Interviewer: The target is a predicted organic radical activating enzyme from Methanosphaera.

Target sequence: MFLRVNTIIENTMVEGPGNRTSIFVQGCLKHCIGCNSPQTWDLDGGILYDVKKLAKNILKNKDIEGVTFSGGEPFLQSKALGELAVILHDNGLSIVTFTGYTYDIIRKINCSNWNKLLSQTDILISGFFNQDKITYKKPWIGSLNQKYHFLTDKYSYLENNLDSIENKIEIRLNKDGSFVVNGMGNNKEIRKFFENMM

Starting minibinder: GKIERLLIIVEPDASGLSDDTLDEMARRIADELKDMGGVRVVAYADYRQGTVVVEIHVRNLTRREILEAARRVVRAWRRLLREFESR

Predicted structure:
Amino acid sequence: MFLRVNTIIENTMVEGPGNRTSIFVQGCLKHCIGCNSPQTWDLDGGILYDVKKLAKNILKNKDIEGVTFSGGEPFLQSKALGELAVILHDNGLSIVTFTGYTYDIIRKINCSNWNKLLSQTDILISGFFNQDKITYKKPWIGSLNQKYHFLTDKYSYLENNLDSIENKIEIRLNKDGSFVVNGMGNNKEIRKFFENMM
Amino acid sequence: GKIERLLIIVEPDASGLSDDTLDEMARRIADELKDMGGVRVVAYADYRQGTVVVEIHVRNLTRREILEAARRVVRAWRRLLREFESR
């Protein structure tokens, strides 16, 4: 089974708790105004990865505590991500999933593939990016309409302690002169600065 | 709250630089910023990933100061890569 991926960041501190591999999946139908990752919108973009081979490669990294599913819309590829999440969870890695859908809509749809991905998710961060409600006060989210759902006990200790998590922007400077900017919020000016400088 | 820290992760050539070399790179990148008044920086090697992490405390910096600090990190990184390639 194949997963369509825009970008994989092997090690990041700004896409959920601890050091995580972040998978930015390819394909999104929402096209939110002000989206930080519009390159993930195209349903036919990105690169296809065999799910089992991808899981093996992720598991070689002994420095991560989990994996984050982000990018476009993870629930558009829920069958592939559900299979991946089972393998990763069975090997002790936690799962954080970002989605533009609300939690209530996901539960009402009650689709078996969506339920499988949800059942393997430790933290669900739900809601589309809304530029009219931008916030810099909360970790991992960019707008106040987004919500955290602590679906397992793995991270329940954070539920009342989110304000202690330091806000960061992460910029990775690769040896080939390319760069990656991570973090939620309005980072367009920083991205433009690095694009013009690199 | 506002953004409190800028993390710049520098990936040197993957040709297996020693821990001592990564420490030297971290120190020399931090030194590029030492004469910027009001800028607090911590730089260190991540030996397992083979990277240098530069943490810049930006809570009290103007946007211009943040961008100038980033420019100095990039310039220092490019100089060091060229210097170590010639070894």
């Amino acid at each position: 089974m194949f997963l369509r991926v825009n970008t994989i960041i092997e090690n990041t501190m700004v896409e959920g708790p601890g050091n995580r591999t972040s998978i930015f999946v390819q394909g999104c139908l929402k096209h939110c105004i002000g989206c930080n990752s519009p390159q993930t919108w195209d349903l036919d973009g990105g690169i296809l990865y065999d799910v089992k081979k991808l899981a093996k490669n992720i598991l070689k990294n002994k420095d991560i505590e989990g994996v984050t599913f982000s990018g476009g819309e993870p629930f558009l590829q829920s069958k592939a991500l559900g299979e991946l999440a089972v393998i990763l969870h069975d090997n002790g890695l936690s799962i954080v999933t970002f989605t533009g859908y609300t939690y209530d809509i996901i539960r009402k749809i009650n689709c078996s593939n969506w339920n499988k991905l949800l059942s393997q998710t430790d933290i669900l961060i739900s809601g589309f990016f809304n530029q009219d409600k931008i916030t810099y006060k909360k970790p991992w989210i960019g707008s106040l309409n987004q919500k955290y759902h602590f679906l397992t006990d793995k991270y329940s200790y954070l539920e009342n302690n989110l304000d202690s998590i330091e806000n960061k922007i992460e910029i990775r400077l690769n040896k080939d002169g390319s760069f990656v900017v991570n973090g939620m919020g309005n980072n367009k000016e920083i991205r433009k600065f690095f694009e013009n400088m690199m | 709250g506002k953004i409190e820290r800028l993390l710049i992760i520098v990936e040197p050539d993957a040709s297996g630089l020693s821990d001592d070399t990564l420490d030297e790179m971290a120190r020399r990148i931090a030194d590029e910023l030492k004469d910027m008044g009001g800028v607090r920086v911590v730089a260190y090697a991540d030996y397992r990933q083979g990277t240098v992490v530069v943490e810049i405390h930006v809570r009290n910096l103007t946007r211009r100061e943040i961008l100038e600090a980033a420019r100095r990190v990039v310039r220092a990184w490019r100089r060091l890569l060229r210097e170590f390639e010639s070894r």

Designer: All structures and binding effects here come from computation, not measurement.

Interviewer: Is E4V, in a binder loop, an upgrade?

Designer: No, a predicted downgrade. E4 rests against the target's E166, despite their like charges, and makes a backbone hydrogen bond with N167. With valine, the complex cannot be modelled reliably, so the contacts offer no explanation. The starting sequence remains the working design.

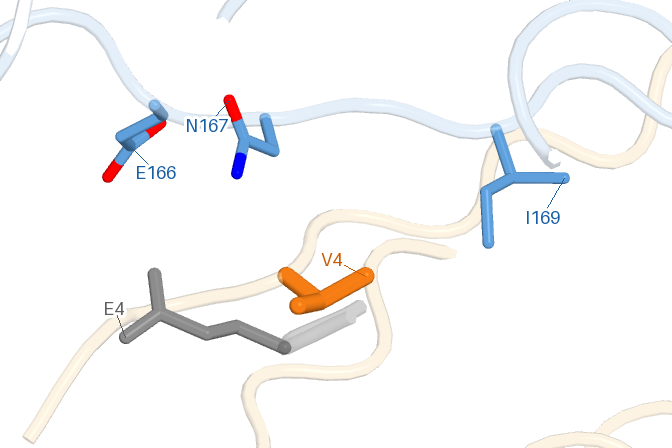
E4V near target E166, N167 and I169, with the old side chain gray, the new one orange and target residues blue. Throughout, dashed lines are the polar contacts of just the one model drawn; the discussion ignores those that don't recur across predictions.

Interviewer: Is A14Y favourable or unfavourable for binding?

Designer: Neither; it looks neutral in the prediction. This loop alanine only grazes the target's K175, and tyrosine finds no lasting partner, so its ring appears to go unused. A14 stays.

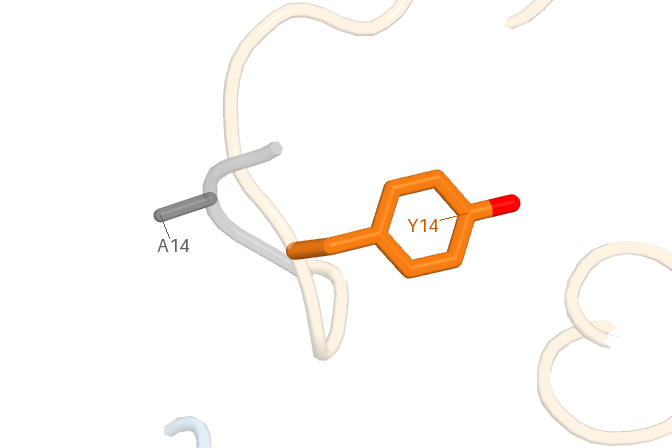
A14Y, with the old binder laid onto the new pose and no target residue close enough to draw.

Interviewer: Would L6V be preferred over the working design?

Designer: No; neither is predicted to bind better. L6, on the binder's first strand, lies against the target's I169 and I171. The shorter valine hardly reaches them, yet this pose seems to tolerate a smaller hydrophobic side chain. Leucine is kept.

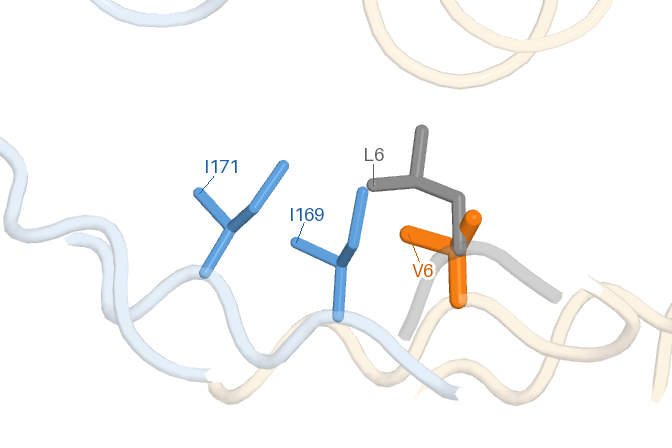
L6V beside target I169 and I171.

Interviewer: How does E11I change affinity?

Designer: It is predicted to raise it greatly, and this variant becomes the working design. E11, on the first strand, makes a backbone hydrogen bond with the target's L173, which isoleucine only brushes. The pose shifts, though: binder R5 gains contacts with target Y136, N167 and I169, while binder E4 loses both its hydrogen bond to target N167 and its closeness to the like-charged E166. Isoleucine suits strands and may help this one settle differently, but its own contacts do not explain so large a gain.

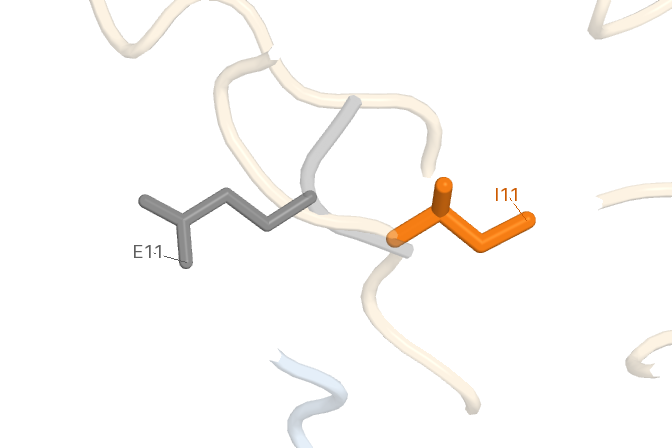
E11I, with the old binder overlaid on the new pose and no target residue near enough to show.

Interviewer: Quick question: does L67Y make the binder bind better?

Designer: No, predicted binding stays about the same. L67, on the binder's second helix, leans on the target's F193. Tyrosine keeps that contact and adds E189, but binder A70 and W77 lose touch with target F194 and M198, respectively. These changes may cancel out, and leucine stays.

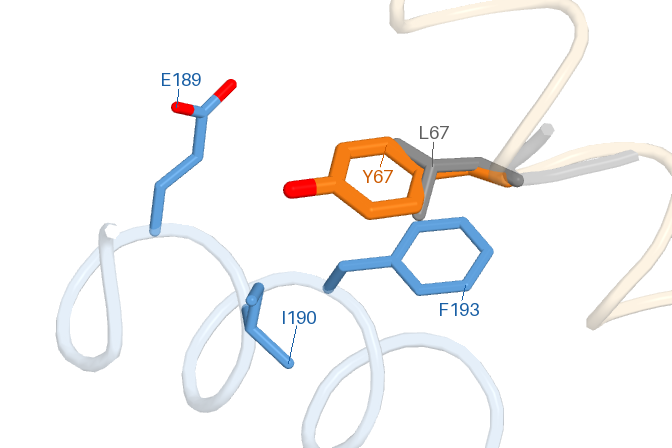
L67Y with target E189, I190 and F193.

Interviewer: Would L67E count as an affinity-maturing mutation?

Designer: No, computed affinity stays flat, so it is not adopted. Glutamate still meets the target's F193, perhaps through the nonpolar stem of its side chain, while binder W77 loses its contact with target M198.

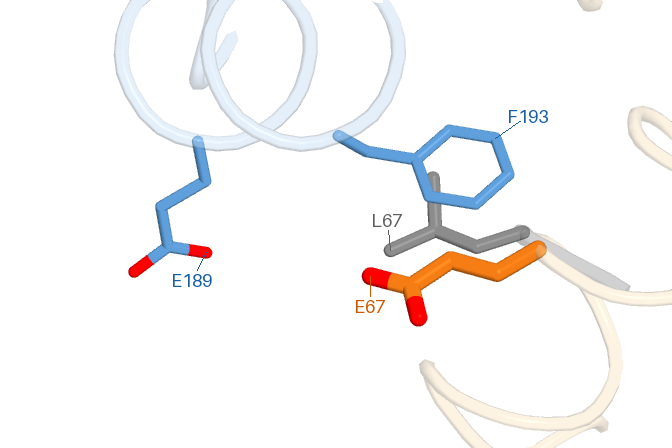
L67E with target E189 and F193.

Interviewer: Is L6R an upgrade?

Designer: No, it is predicted to be a large downgrade and is dropped. In the current pose, L6 sits against the target's E166 and K168, with backbone hydrogen bonds to N167 and I169. Arginine yields no trustworthy pose. A long, positive side chain near target K168 might disturb the strand pairing, but that is only an inference.

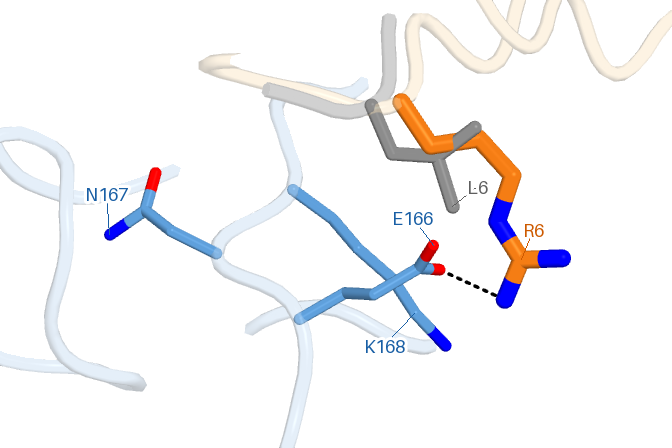
L6R near target E166, N167 and K168.

Interviewer: Is Q49R favourable or unfavourable?

Designer: Favourable for predicted binding, and it joins the working design. Q49, in a binder loop, simply touches the target's N11. Arginine keeps that contact, adds a hydrogen bond to it and forms a salt bridge with target D63. Its reach and positive charge plausibly suit this polar, acidic patch.

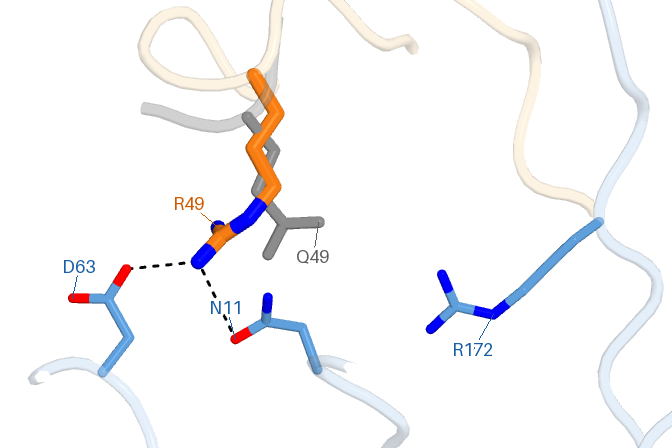
Q49R with target N11, D63 and R172.

Interviewer: With R49 in place, would L67E be preferred over the working design?

Designer: No; the two are expected to bind about equally. Leucine now contacts the target's I190 and F193, whereas glutamate keeps only F193. Contacts also lapse elsewhere, including the hydrogen bond from binder R63 to target Y136, without evident cost. L67 remains.

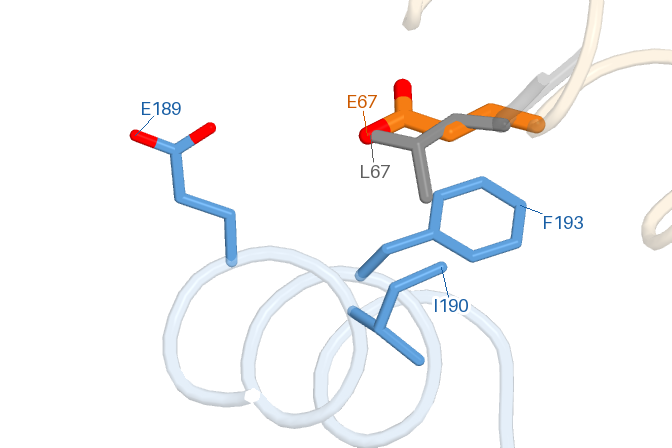
L67E beside target E189, I190 and F193.

Interviewer: What does P12H do to affinity?

Designer: It probably raises it, according to the prediction, and is carried forward. P12, on the first strand, lies against the target's L173, N174 and K175, while histidine just skims L173. However, binder W77 gains contacts with target N174 and K175, and binder R78 with target M198. Removing proline may relax the strand or let the helix approach, so the benefit looks indirect.

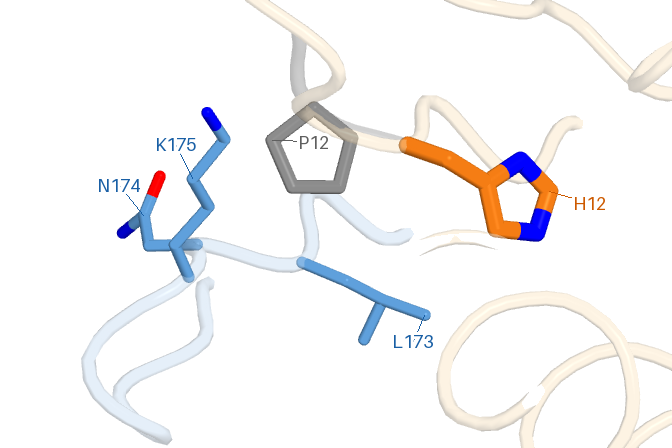
P12H with target L173, N174 and K175.

Interviewer: Does L67F make it bind better?

Designer: No, modelled binding is about the same. Phenylalanine meets the target's E189, I190 and F193, just as leucine does in the current working design. The aromatic ring finds no new partner and is not kept.

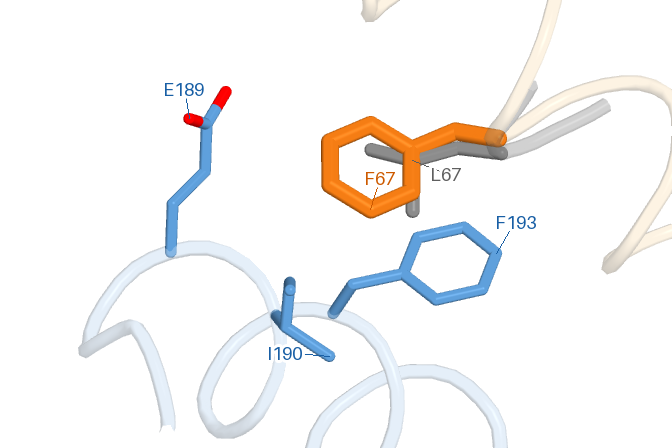
L67F alongside target E189, I190 and F193.

Interviewer: Would R78H mature affinity?

Designer: No, predicted affinity is flat. R78, on the second helix, donates a hydrogen bond to the backbone of target M197 and rests on M198. Histidine retains only a faint touch on M197, which suggests those contacts contribute little. Arginine stays.

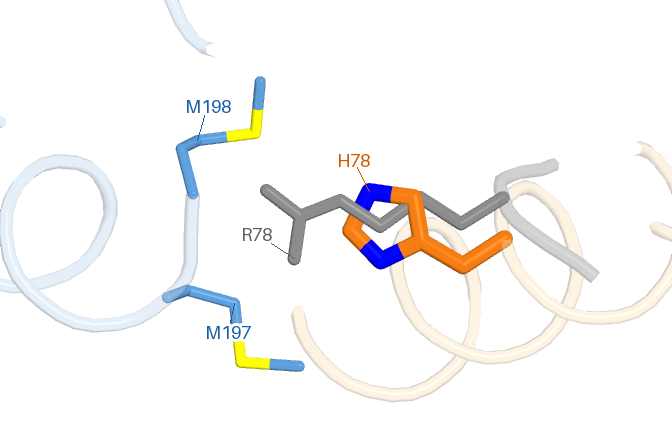
R78H with target M197 and M198.

Interviewer: Is L67M an upgrade?

Designer: No, more of a sidegrade in the prediction, so the working design stands. Methionine holds on to the target's F193 but gives up E189 and I190. Every side chain tried here reaches F193, which may be all this position needs to do.

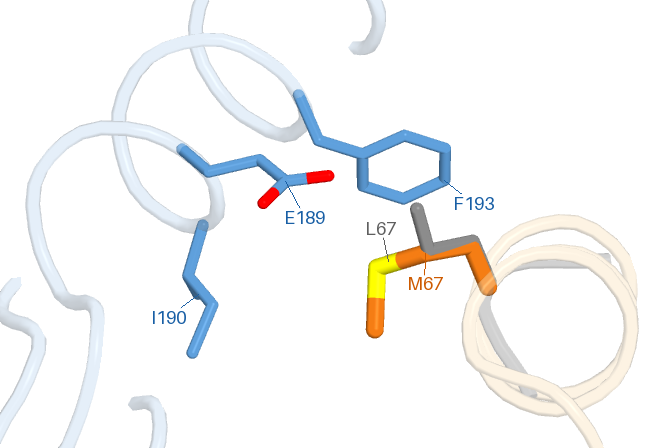
L67M near target E189, I190 and F193.

Interviewer: Is A70L favourable or unfavourable for binding?

Designer: Favourable, as computed, and it enters the working design. From the second helix, alanine scarcely reaches the target's F193 and F194. Leucine nestles against both and against I171, apparently filling a hydrophobic gap between the target's helix and strand. Elsewhere, binder V10 meets target I171, binder E4 forms a salt bridge with target K137, and binder D13 hydrogen-bonds to the backbone of target K175.

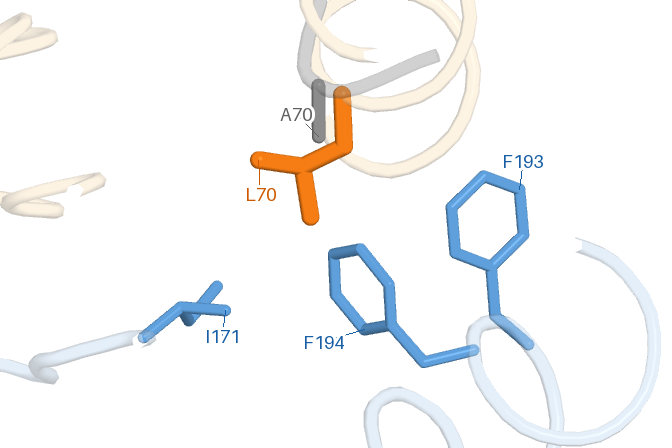
A70L with target I171, F193 and F194.

Interviewer: Would the R78E variant be preferred for engaging the target?

Designer: No; neither it nor the working design has a predicted edge. Glutamate loses the hydrogen bond to target M197 and only grazes M198. Binder L70 picks up target I190, while binder D13 loses its bond to the backbone of target K175. Even a charge reversal seems tolerated here, though R78 is retained.

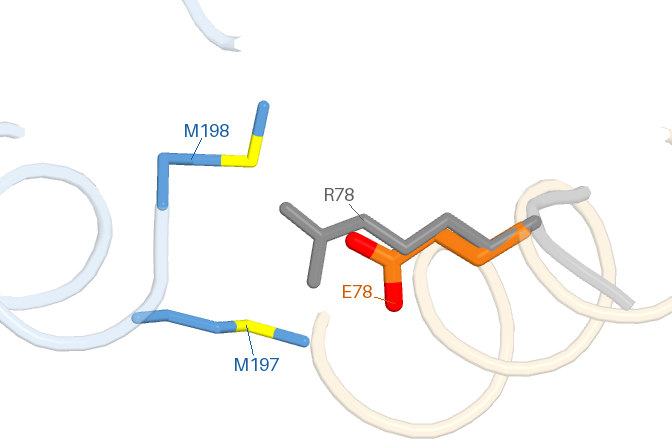
R78E beside target M197 and M198.

Interviewer: How does L6Q change affinity?

Designer: It is expected to lower it, so leucine stays. L6 now lies along the target's N167, K168 and I169. Glutamine contacts E166 and K168, with backbone hydrogen bonds to N167 and I169. Its neighbours rearrange too: binder R5 changes partners, and binder E4 loses its salt bridge with target K137. Taken with valine and arginine, this suggests the position prefers a nonpolar side chain, although valine was assessed in the earlier pose.

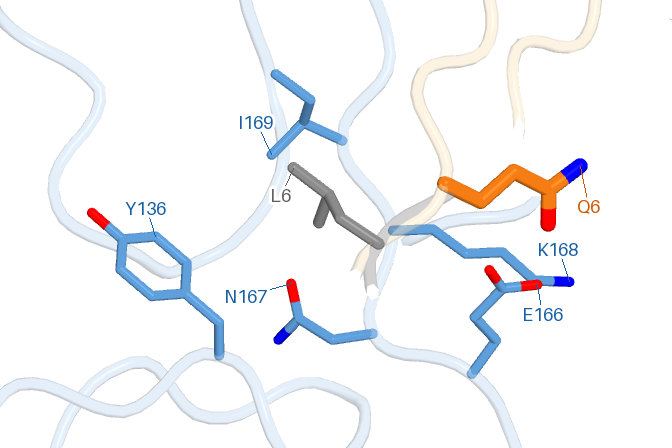
L6Q with target Y136, E166, N167, K168 and I169.

Interviewer: Which design ranks highest overall?

Designer: The one carrying E11I+P12H+Q49R+A70L. It is predicted to bind far better than the start, and its interface is modelled with confidence.

Final sequence: GKIERLLIIVIHDASGLSDDTLDEMARRIADELKDMGGVRVVAYADYRRGTVVVEIHVRNLTRREILEALRRVVRAWRRLLREFESR

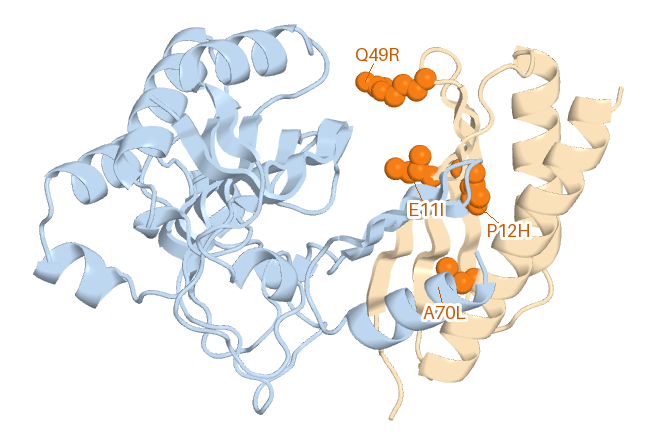
The whole final complex, with the target pale blue, the binder pale orange and side chains that differ from the start as orange spheres.

Interviewer: What does this target want from a binder?

Designer: The predictions favour a strand that pairs with the target from N167 to L173, here through the backbones of binder L7, I9, I11 and D13. Along that strand, they prefer isoleucine to glutamate at 11, histidine to proline at 12, and a nonpolar residue at 6. In the final complex, binder I11 lies against target E170 and R172, but the strand's alignment varies across the series, so individual pairings deserve caution.

They also favour a helix covering the hydrophobic surface next to that strand. Binder position 70 does better with leucine's bulk, reaching target I171, F193 and F194. Binder V74 covers target F194 and M197, and binder W77 spans target L173 to K175 and M198, though neither position was varied. At the polar edge, arginine at binder position 49 suits target N11 and D63.

The mutations to avoid on the binder are arginine or glutamine at 6 and, at least in the starting pose, valine at 4. The substitutions tried at 14, 67 and 78 leave predicted binding about level, so a residue's presence at the interface does not by itself mean its identity matters.